User: The target is the small ribosomal subunit protein bS20 from Chloroflexota, and the binder is a 72-residue minibinder.

Target sequence: MPSKKSHRKQIKNQEYNKTISSKARNAIKDAKKAINEDPSSENTILSVKKAVQSLDKAAQKGVIHKNNAGRRKSRLMATLNESSNKK

Starting binder: QSIREQLEDLGSNGKFALIVLESVESSSIEPDSDEMFKVLVESLIMALDDPEKVKRLAEEAGSPKAFVALVN

Backbone model:
Amino acid sequence: MPSKKSHRKQIKNQEYNKTISSKARNAIKDAKKAINEDPSSENTILSVKKAVQSLDKAAQKGVIHKNNAGRRKSRLMATLNESSNKK
Amino acid sequence: QSIREQLEDLGSNGKFALIVLESVESSSIEPDSDEMFKVLVESLIMALDDPEKVKRLAEEAGSPKAFVALVN
Repeated sequence: MPSKKSHRKQIKNQEYNKTISSKARNAIKDAKKAINEDPSSENTILSVKKAVQSLDKAAQKGVIHKNNAGRRKSRLMATLNESSNKK
Repeated sequence: QSIREQLEDLGSNGKFALIVLESVESSSIEPDSDEMFKVLVESLIMALDDPEKVKRLAEEAGSPKAFVALVN
């Protein structure tokens, strides 16, 4: 039978993975909102940078597949690029 | 000075182009190459205002990672 220590480690790892995934999802949401409000502001560019870094961290930790992280990064950066060009 | 170094001085368009460059460099994956390549090319054209140079580099590179190597 697994020890109590081994069981607590499993639960802590599951919560850690959910936190990393949620932070990436929230950072993307915040960046999309910032793009919609002002695509040229420095704060918006920094919000996109934060979201890209969160996706890379989630992929590095194996919380999401790296192909998924790559697609989401490309999508987000394309969204900023399109908003900047339409102005 | 390199294209990368020039981007640091070009305001918000330069900062965005640097984020795209760094995203390609830091990724161990090949991104969806058409969309990422398009974003890379377009962001550099916006920052540098020299579309013929960027287009020539893109044709020489053929991929996002190769493009980043050429501009460093």

Where does the binder sit?

Advisor: Its second and third helices lie against a helical face of the target, where nonpolar Ile45, Met77 and Leu80 mix with charged Glu42, Lys49, Asp56, Lys73 and Arg75. All structures here are predicted, and every binding outcome is computed from their interfaces rather than measured.

User: The first round makes the replacement E30D in the binder. What happens?

Advisor: Glu30 is a loop residue with no stable target contact. The variant scores above the start and becomes the template, the best design so far, on which further replacements are made. Asp30 has no stable partner here either, so the contacts leave the gain unexplained.

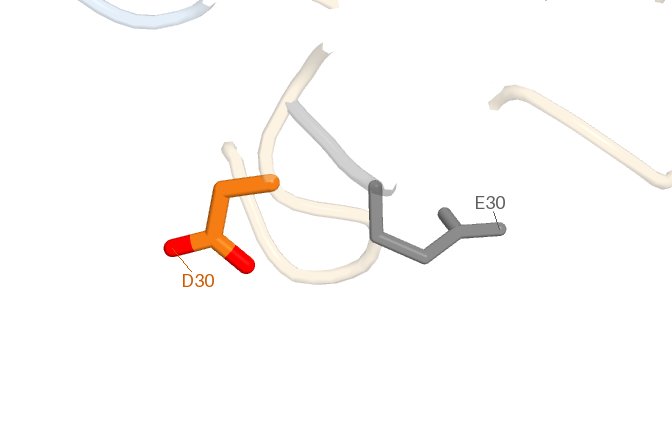
E30D is shown with the old side chain gray and the new one orange; target residues, blue in other close-ups, are too distant to appear. Throughout, dashed lines are the polar contacts of just the one model drawn; some don't hold up in repeat predictions, and the text doesn't count them.

User: What about S12D, in helix 2?

Advisor: Ser12 grazes the target's Ser40, Ser41, Glu42 and Ile45. Predicted binding is greatly reduced, and no reliable pose emerges. A negative charge near target Glu42 may be repelled.

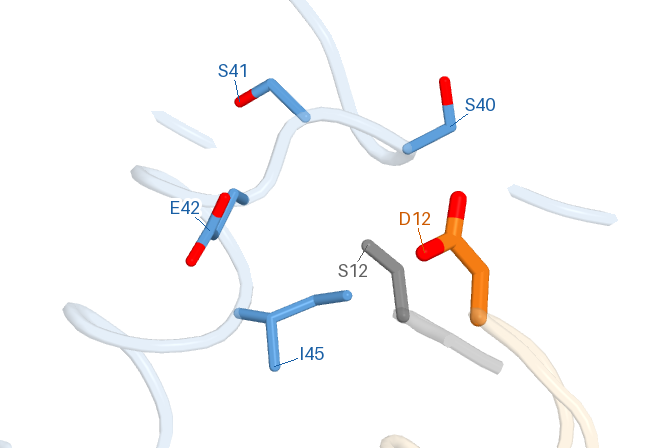
S12D is shown beside target Ser40, Ser41, Glu42 and Ile45.

User: And K15E together with I29M?

Advisor: Lys15, in helix 2, forms a salt bridge with target Glu42, while loop residue Ile29 has no lasting contact. The pair scores far below the template and cannot be placed with confidence. Repulsion between the two glutamates is plausible, but neither replacement is tested alone.

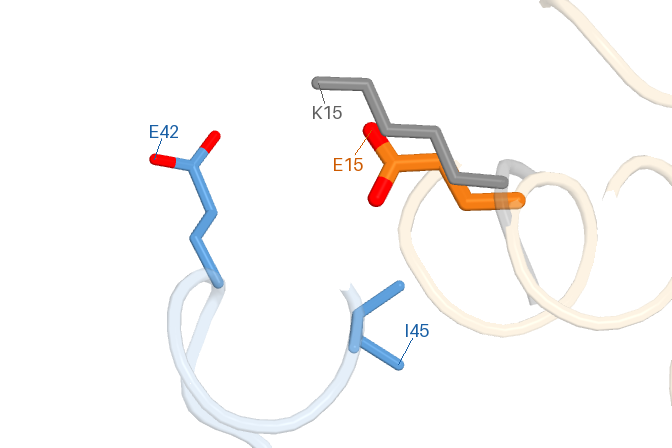
K15E is shown with target Glu42 and Ile45.

User: How does S23E fare?

Advisor: Ser23, in helix 2, rests against target Met77. The predicted loss is large, leaving no dependable pose. Glutamate may be too long for this spot, and its charge costly to bury beside methionine.

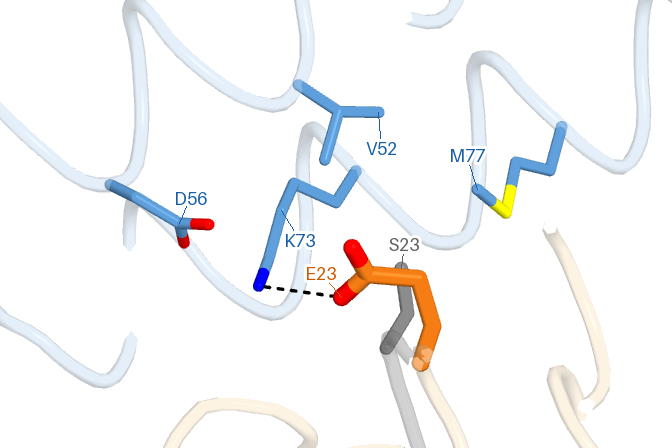
S23E appears among target Val52, Asp56, Lys73 and Met77.

User: What does E35S do in helix 3?

Advisor: Glu35 lies against target Ala78. Serine is predicted to impair binding severely, and the binder's placement becomes uncertain. It probably lacks the reach and charge to engage the stretch around target Arg75, a salt bridge partner of Glu35 in the starting design.

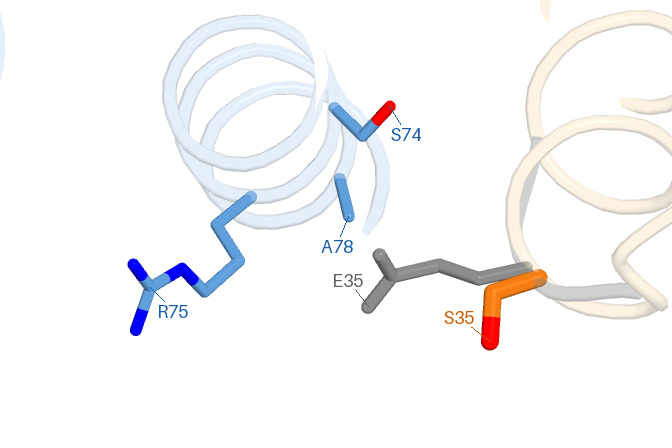
E35S is laid onto the template's pose beside target Ser74, Arg75 and Ala78.

User: This round combines K15Y and S28E. What is the result?

Advisor: Lys15 pairs with target Glu42, and loop residue Ser28 brushes target Lys66. The variant scores far below the template, without a trustworthy pose. A bulky ring at 15 or a charge at 28 could be responsible; their effects cannot be separated.

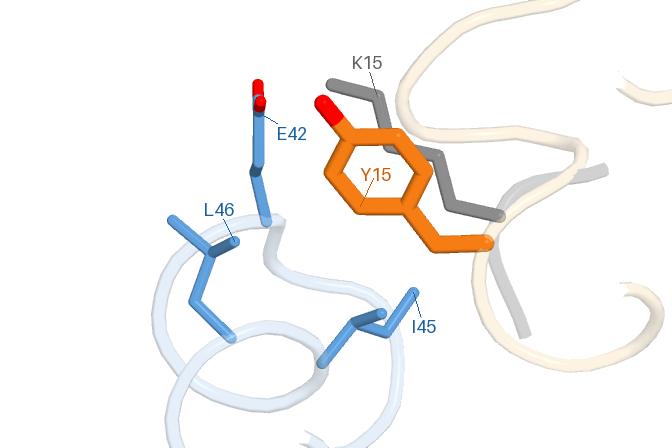
K15Y is overlaid on the template's pose with target Glu42, Ile45 and Leu46.

User: And I19M with S26Y, both in helix 2?

Advisor: Ile19 nestles against target Ile45 and Lys49, while Ser26 only skims target Lys73. Predicted binding falls sharply, and no convincing complex results. Losing isoleucine's compact, branched shape may matter, though tyrosine could also crowd the interface.

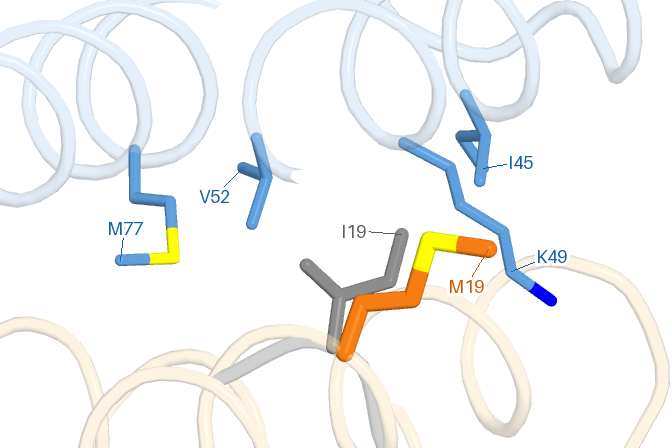
I19M is laid onto the template's pose among target Ile45, Lys49, Val52 and Met77.

User: What follows from S12A plus F16R?

Advisor: Ser12 lightly touches the target around Glu42, and Phe16, also in helix 2, sits against target Met77, Leu80 and Asn81. The pair is predicted to improve binding, and both replacements enter the template. Ala12 grazes target Ile45, while Arg16 lies along target Leu80 and Ser84 and hydrogen bonds to the latter. Binder Lys15 and Ile19 gain packing as Ser23, Glu35 and Met36 lose some. Arginine may suit this partly polar patch, but this round alone cannot assign credit.

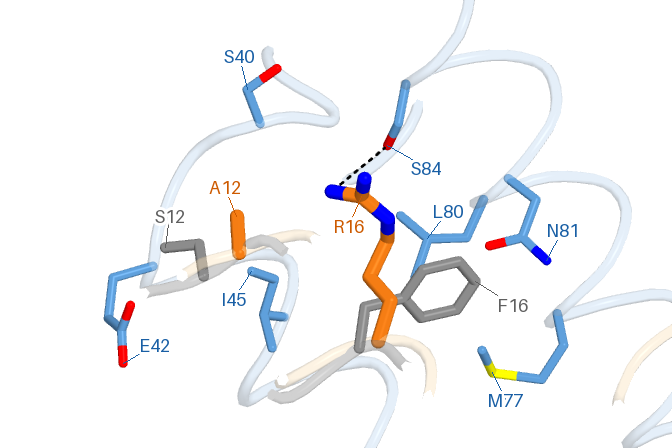
F16R and S12A are shown with target residues including Ile45, Met77, Leu80, Asn81 and Ser84.

User: What if R16F restores phenylalanine while Ala12 stays?

Advisor: That removes arginine's contacts with target Leu80 and Ser84. The result is a large predicted loss, which isolates the value of Arg16 in this template. Phe16 returns to target Met77, Leu80 and Asn81, and binder Lys15 and Ile19 lose their added packing. Arginine's nonpolar stem and hydrogen-bonding tip probably seat helix 2 better.

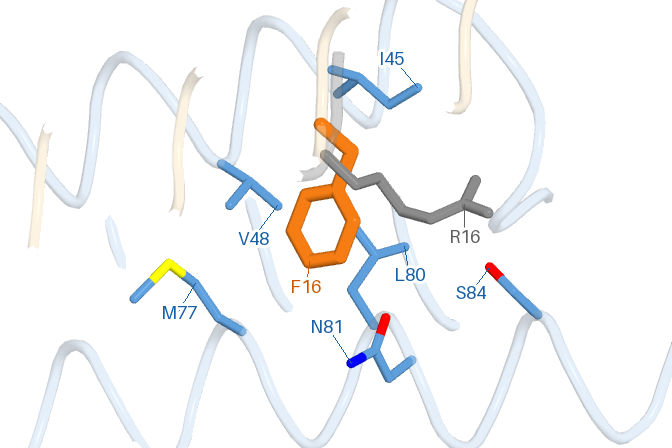
R16F is shown with target residues including Met77, Leu80, Asn81 and Ser84.

User: How about S23N?

Advisor: Ser23 now hydrogen bonds to target Asp56 and Lys73. Predicted binding is reduced. Asn23 keeps a bond to Lys73 and presses against it and target Met77, but the Asp56 bond is gone. Together with S23E, this suggests limited room for anything larger than serine.

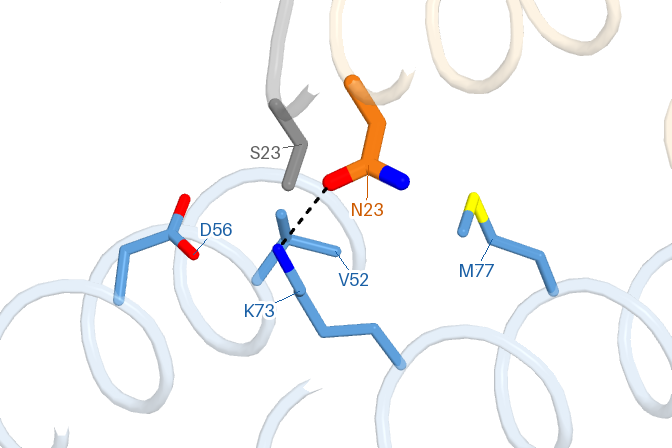
S23N appears among target Val52, Asp56, Lys73 and Met77.

User: And I19Y?

Advisor: In this template, Ile19 contacts target Lys49, Val52 and Met77. Tyrosine scores far below it. Tyr19 touches target Val48, Lys49 and Met77 and hydrogen bonds to the Lys49 backbone, but binder Ser23 loses its bonds to target Asp56 and Lys73. The ring likely makes room for itself at its neighbours' expense.

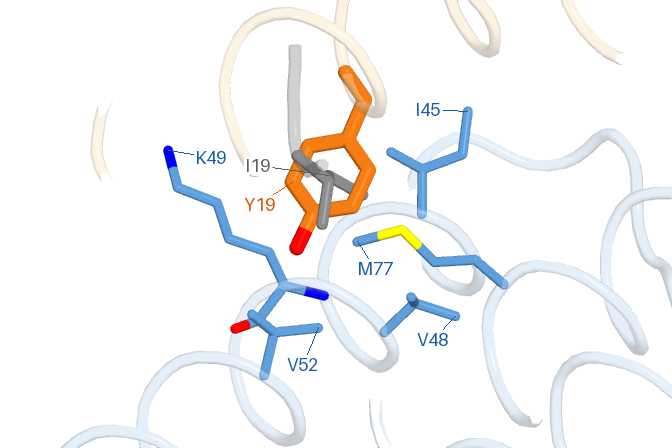
I19Y is shown with target Ile45, Val48, Lys49, Val52 and Met77.

User: What does S27G do in the loop after helix 2?

Advisor: Ser27 has no consistent target contact. The replacement brings a predicted gain and joins the template. Gly27 only brushes target Asp56 and Lys73, but the backbones of binder Ser28 and Ser23 gain hydrogen bonds to those residues, respectively. Some contacts go, including the bond from Ser23 to Asp56. Glycine's backbone freedom may let the loop settle against the target.

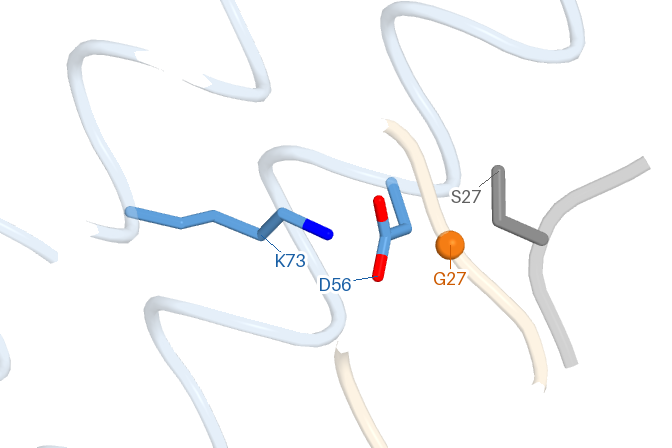
S27G is shown near target Asp56 and Lys73.

User: How does E22Y compare?

Advisor: Glu22, in helix 2, forms a salt bridge with target Lys49. The variant scores below the template. Tyr22 lies against target Lys49, Val52 and Gln53 and hydrogen bonds to Gln53, while binder Ser23 and Ser28 lose hydrogen bonds. The added packing apparently does not repay the lost polar interactions.

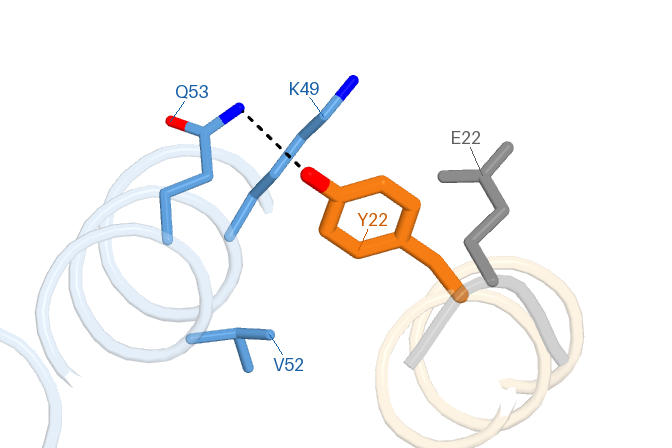
E22Y is shown beside target Lys49, Val52 and Gln53.

User: What about V20Y with S28K?

Advisor: Val20, in helix 2, touches target Met77. Ser28 rests on target Lys66 and bonds through its backbone to target Asp56 and Lys73. Predicted binding is greatly reduced, with no credible pose. Tyrosine might crowd Met77, or lysine might unsettle the loop near the target's lysines; either could account for it.

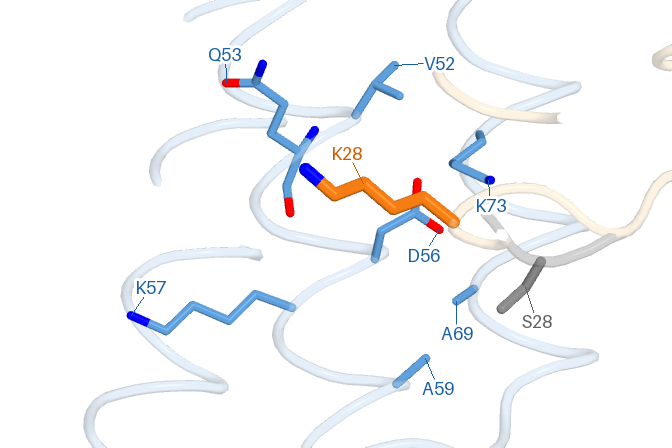
S28K is overlaid on the template's pose near target residues including Asp56, Lys57 and Lys73.

User: And K15M by itself?

Advisor: Lys15 pairs with target Glu42 and leans on target Ile45. Predicted binding is essentially unchanged, and the template keeps lysine. Met15 packs against target Glu42, Ile45 and Leu46, suggesting that a long, flexible side chain can serve here without the salt bridge.

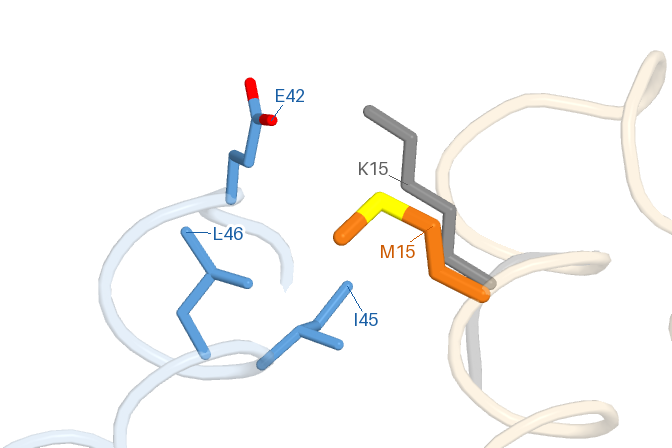
K15M is shown with target Glu42, Ile45 and Leu46.

User: What happens with P31L?

Advisor: Loop residue Pro31 sits against target Asn67. Leucine is predicted to impair binding. It still touches Asn67, but binder Ser28 loses its hold on target Asp56, Lys66 and Lys73. Proline's rigidity probably helps shape the loop.

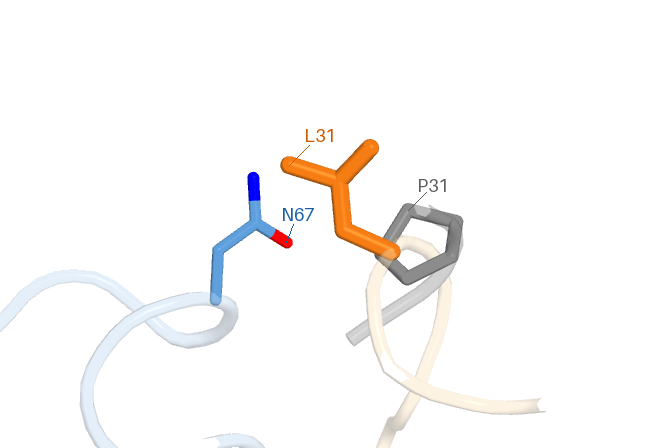
P31L is shown next to target Asn67.

User: How do I19A and S43T do together?

Advisor: Ile19 contacts target Ile45 and Lys49, and Ser43, in helix 3, hydrogen bonds to target Asn81. The predicted loss is large, and the pose is unresolved. Alanine may leave a gap, consistent with a need for isoleucine's shape, but threonine's share is unknown.

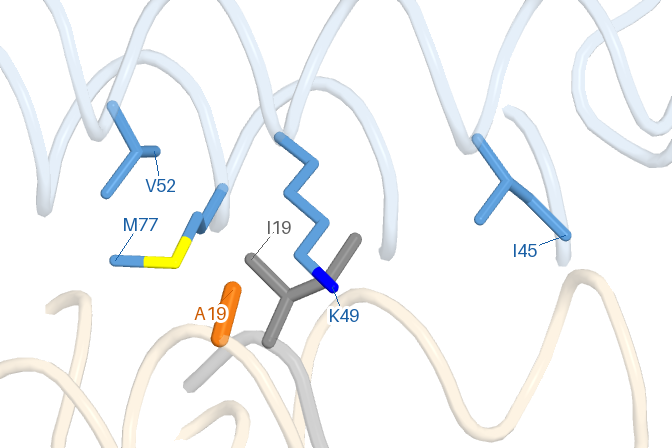
I19A is laid onto the template's pose among target Ile45, Lys49, Val52 and Met77.

User: And E22L?

Advisor: Glu22 offsets the charge of target Lys49. The variant scores far below the template. Leu22 still touches Lys49 but cannot form a salt bridge, and binder Ser23 and Glu35 lose hydrogen bonds to target Lys73 and Arg75, respectively. As with E22Y, the missing negative charge is a likely cause.

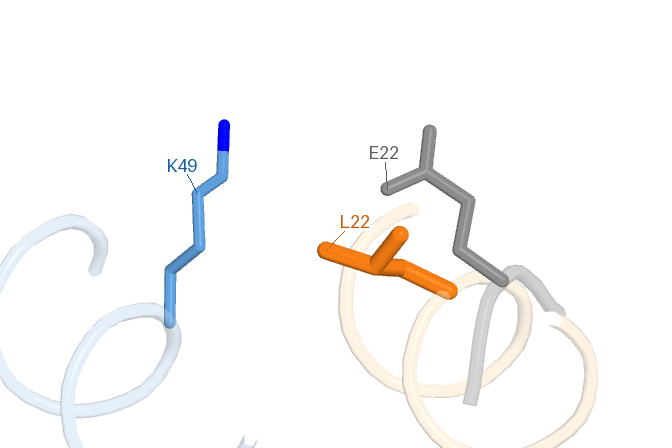
E22L is shown beside target Lys49.

User: Which design is best overall?

Advisor: The template carrying S12A, F16R, S27G and E30D. It scores far above the start, and its interface is predicted with confidence.

Final binder: QSIREQLEDLGANGKRALIVLESVESGSIDPDSDEMFKVLVESLIMALDDPEKVKRLAEEAGSPKAFVALVN

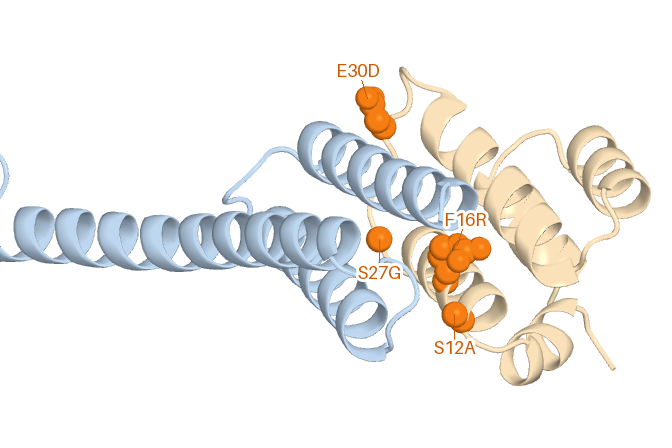
The whole final complex shows the target in pale blue and the binder in pale orange, with side chains that differ from the start as orange spheres.

User: What does this target want from a binder?

Advisor: On helix 2, the predictions favor arginine at 16 to reach target Leu80 and Ser84, isoleucine at 19 against target Ile45 and Lys49, glutamate at 22 to pair with Lys49, and a small serine at 23 beside target Lys73. Position 15 accepts lysine or methionine.

In the loop, they favor flexible Gly27 and rigid Pro31, which seem to position the Ser28 backbone for hydrogen bonding. Asp30 is also preferred, and in the final complex it forms a salt bridge with target Arg71.

On helix 3, they favor Glu35, which engages target Ser74 and Arg75. Nonpolar Met36 and Val39 join Val20 of helix 2 in covering target Met77, and Ser43 bonds to target Asn81, although none of those four is varied alone.

The predictions argue against aspartate at 12, phenylalanine at 16, a bulky ring at 19, larger side chains at 23, and removing the negative charge at 22 or 35.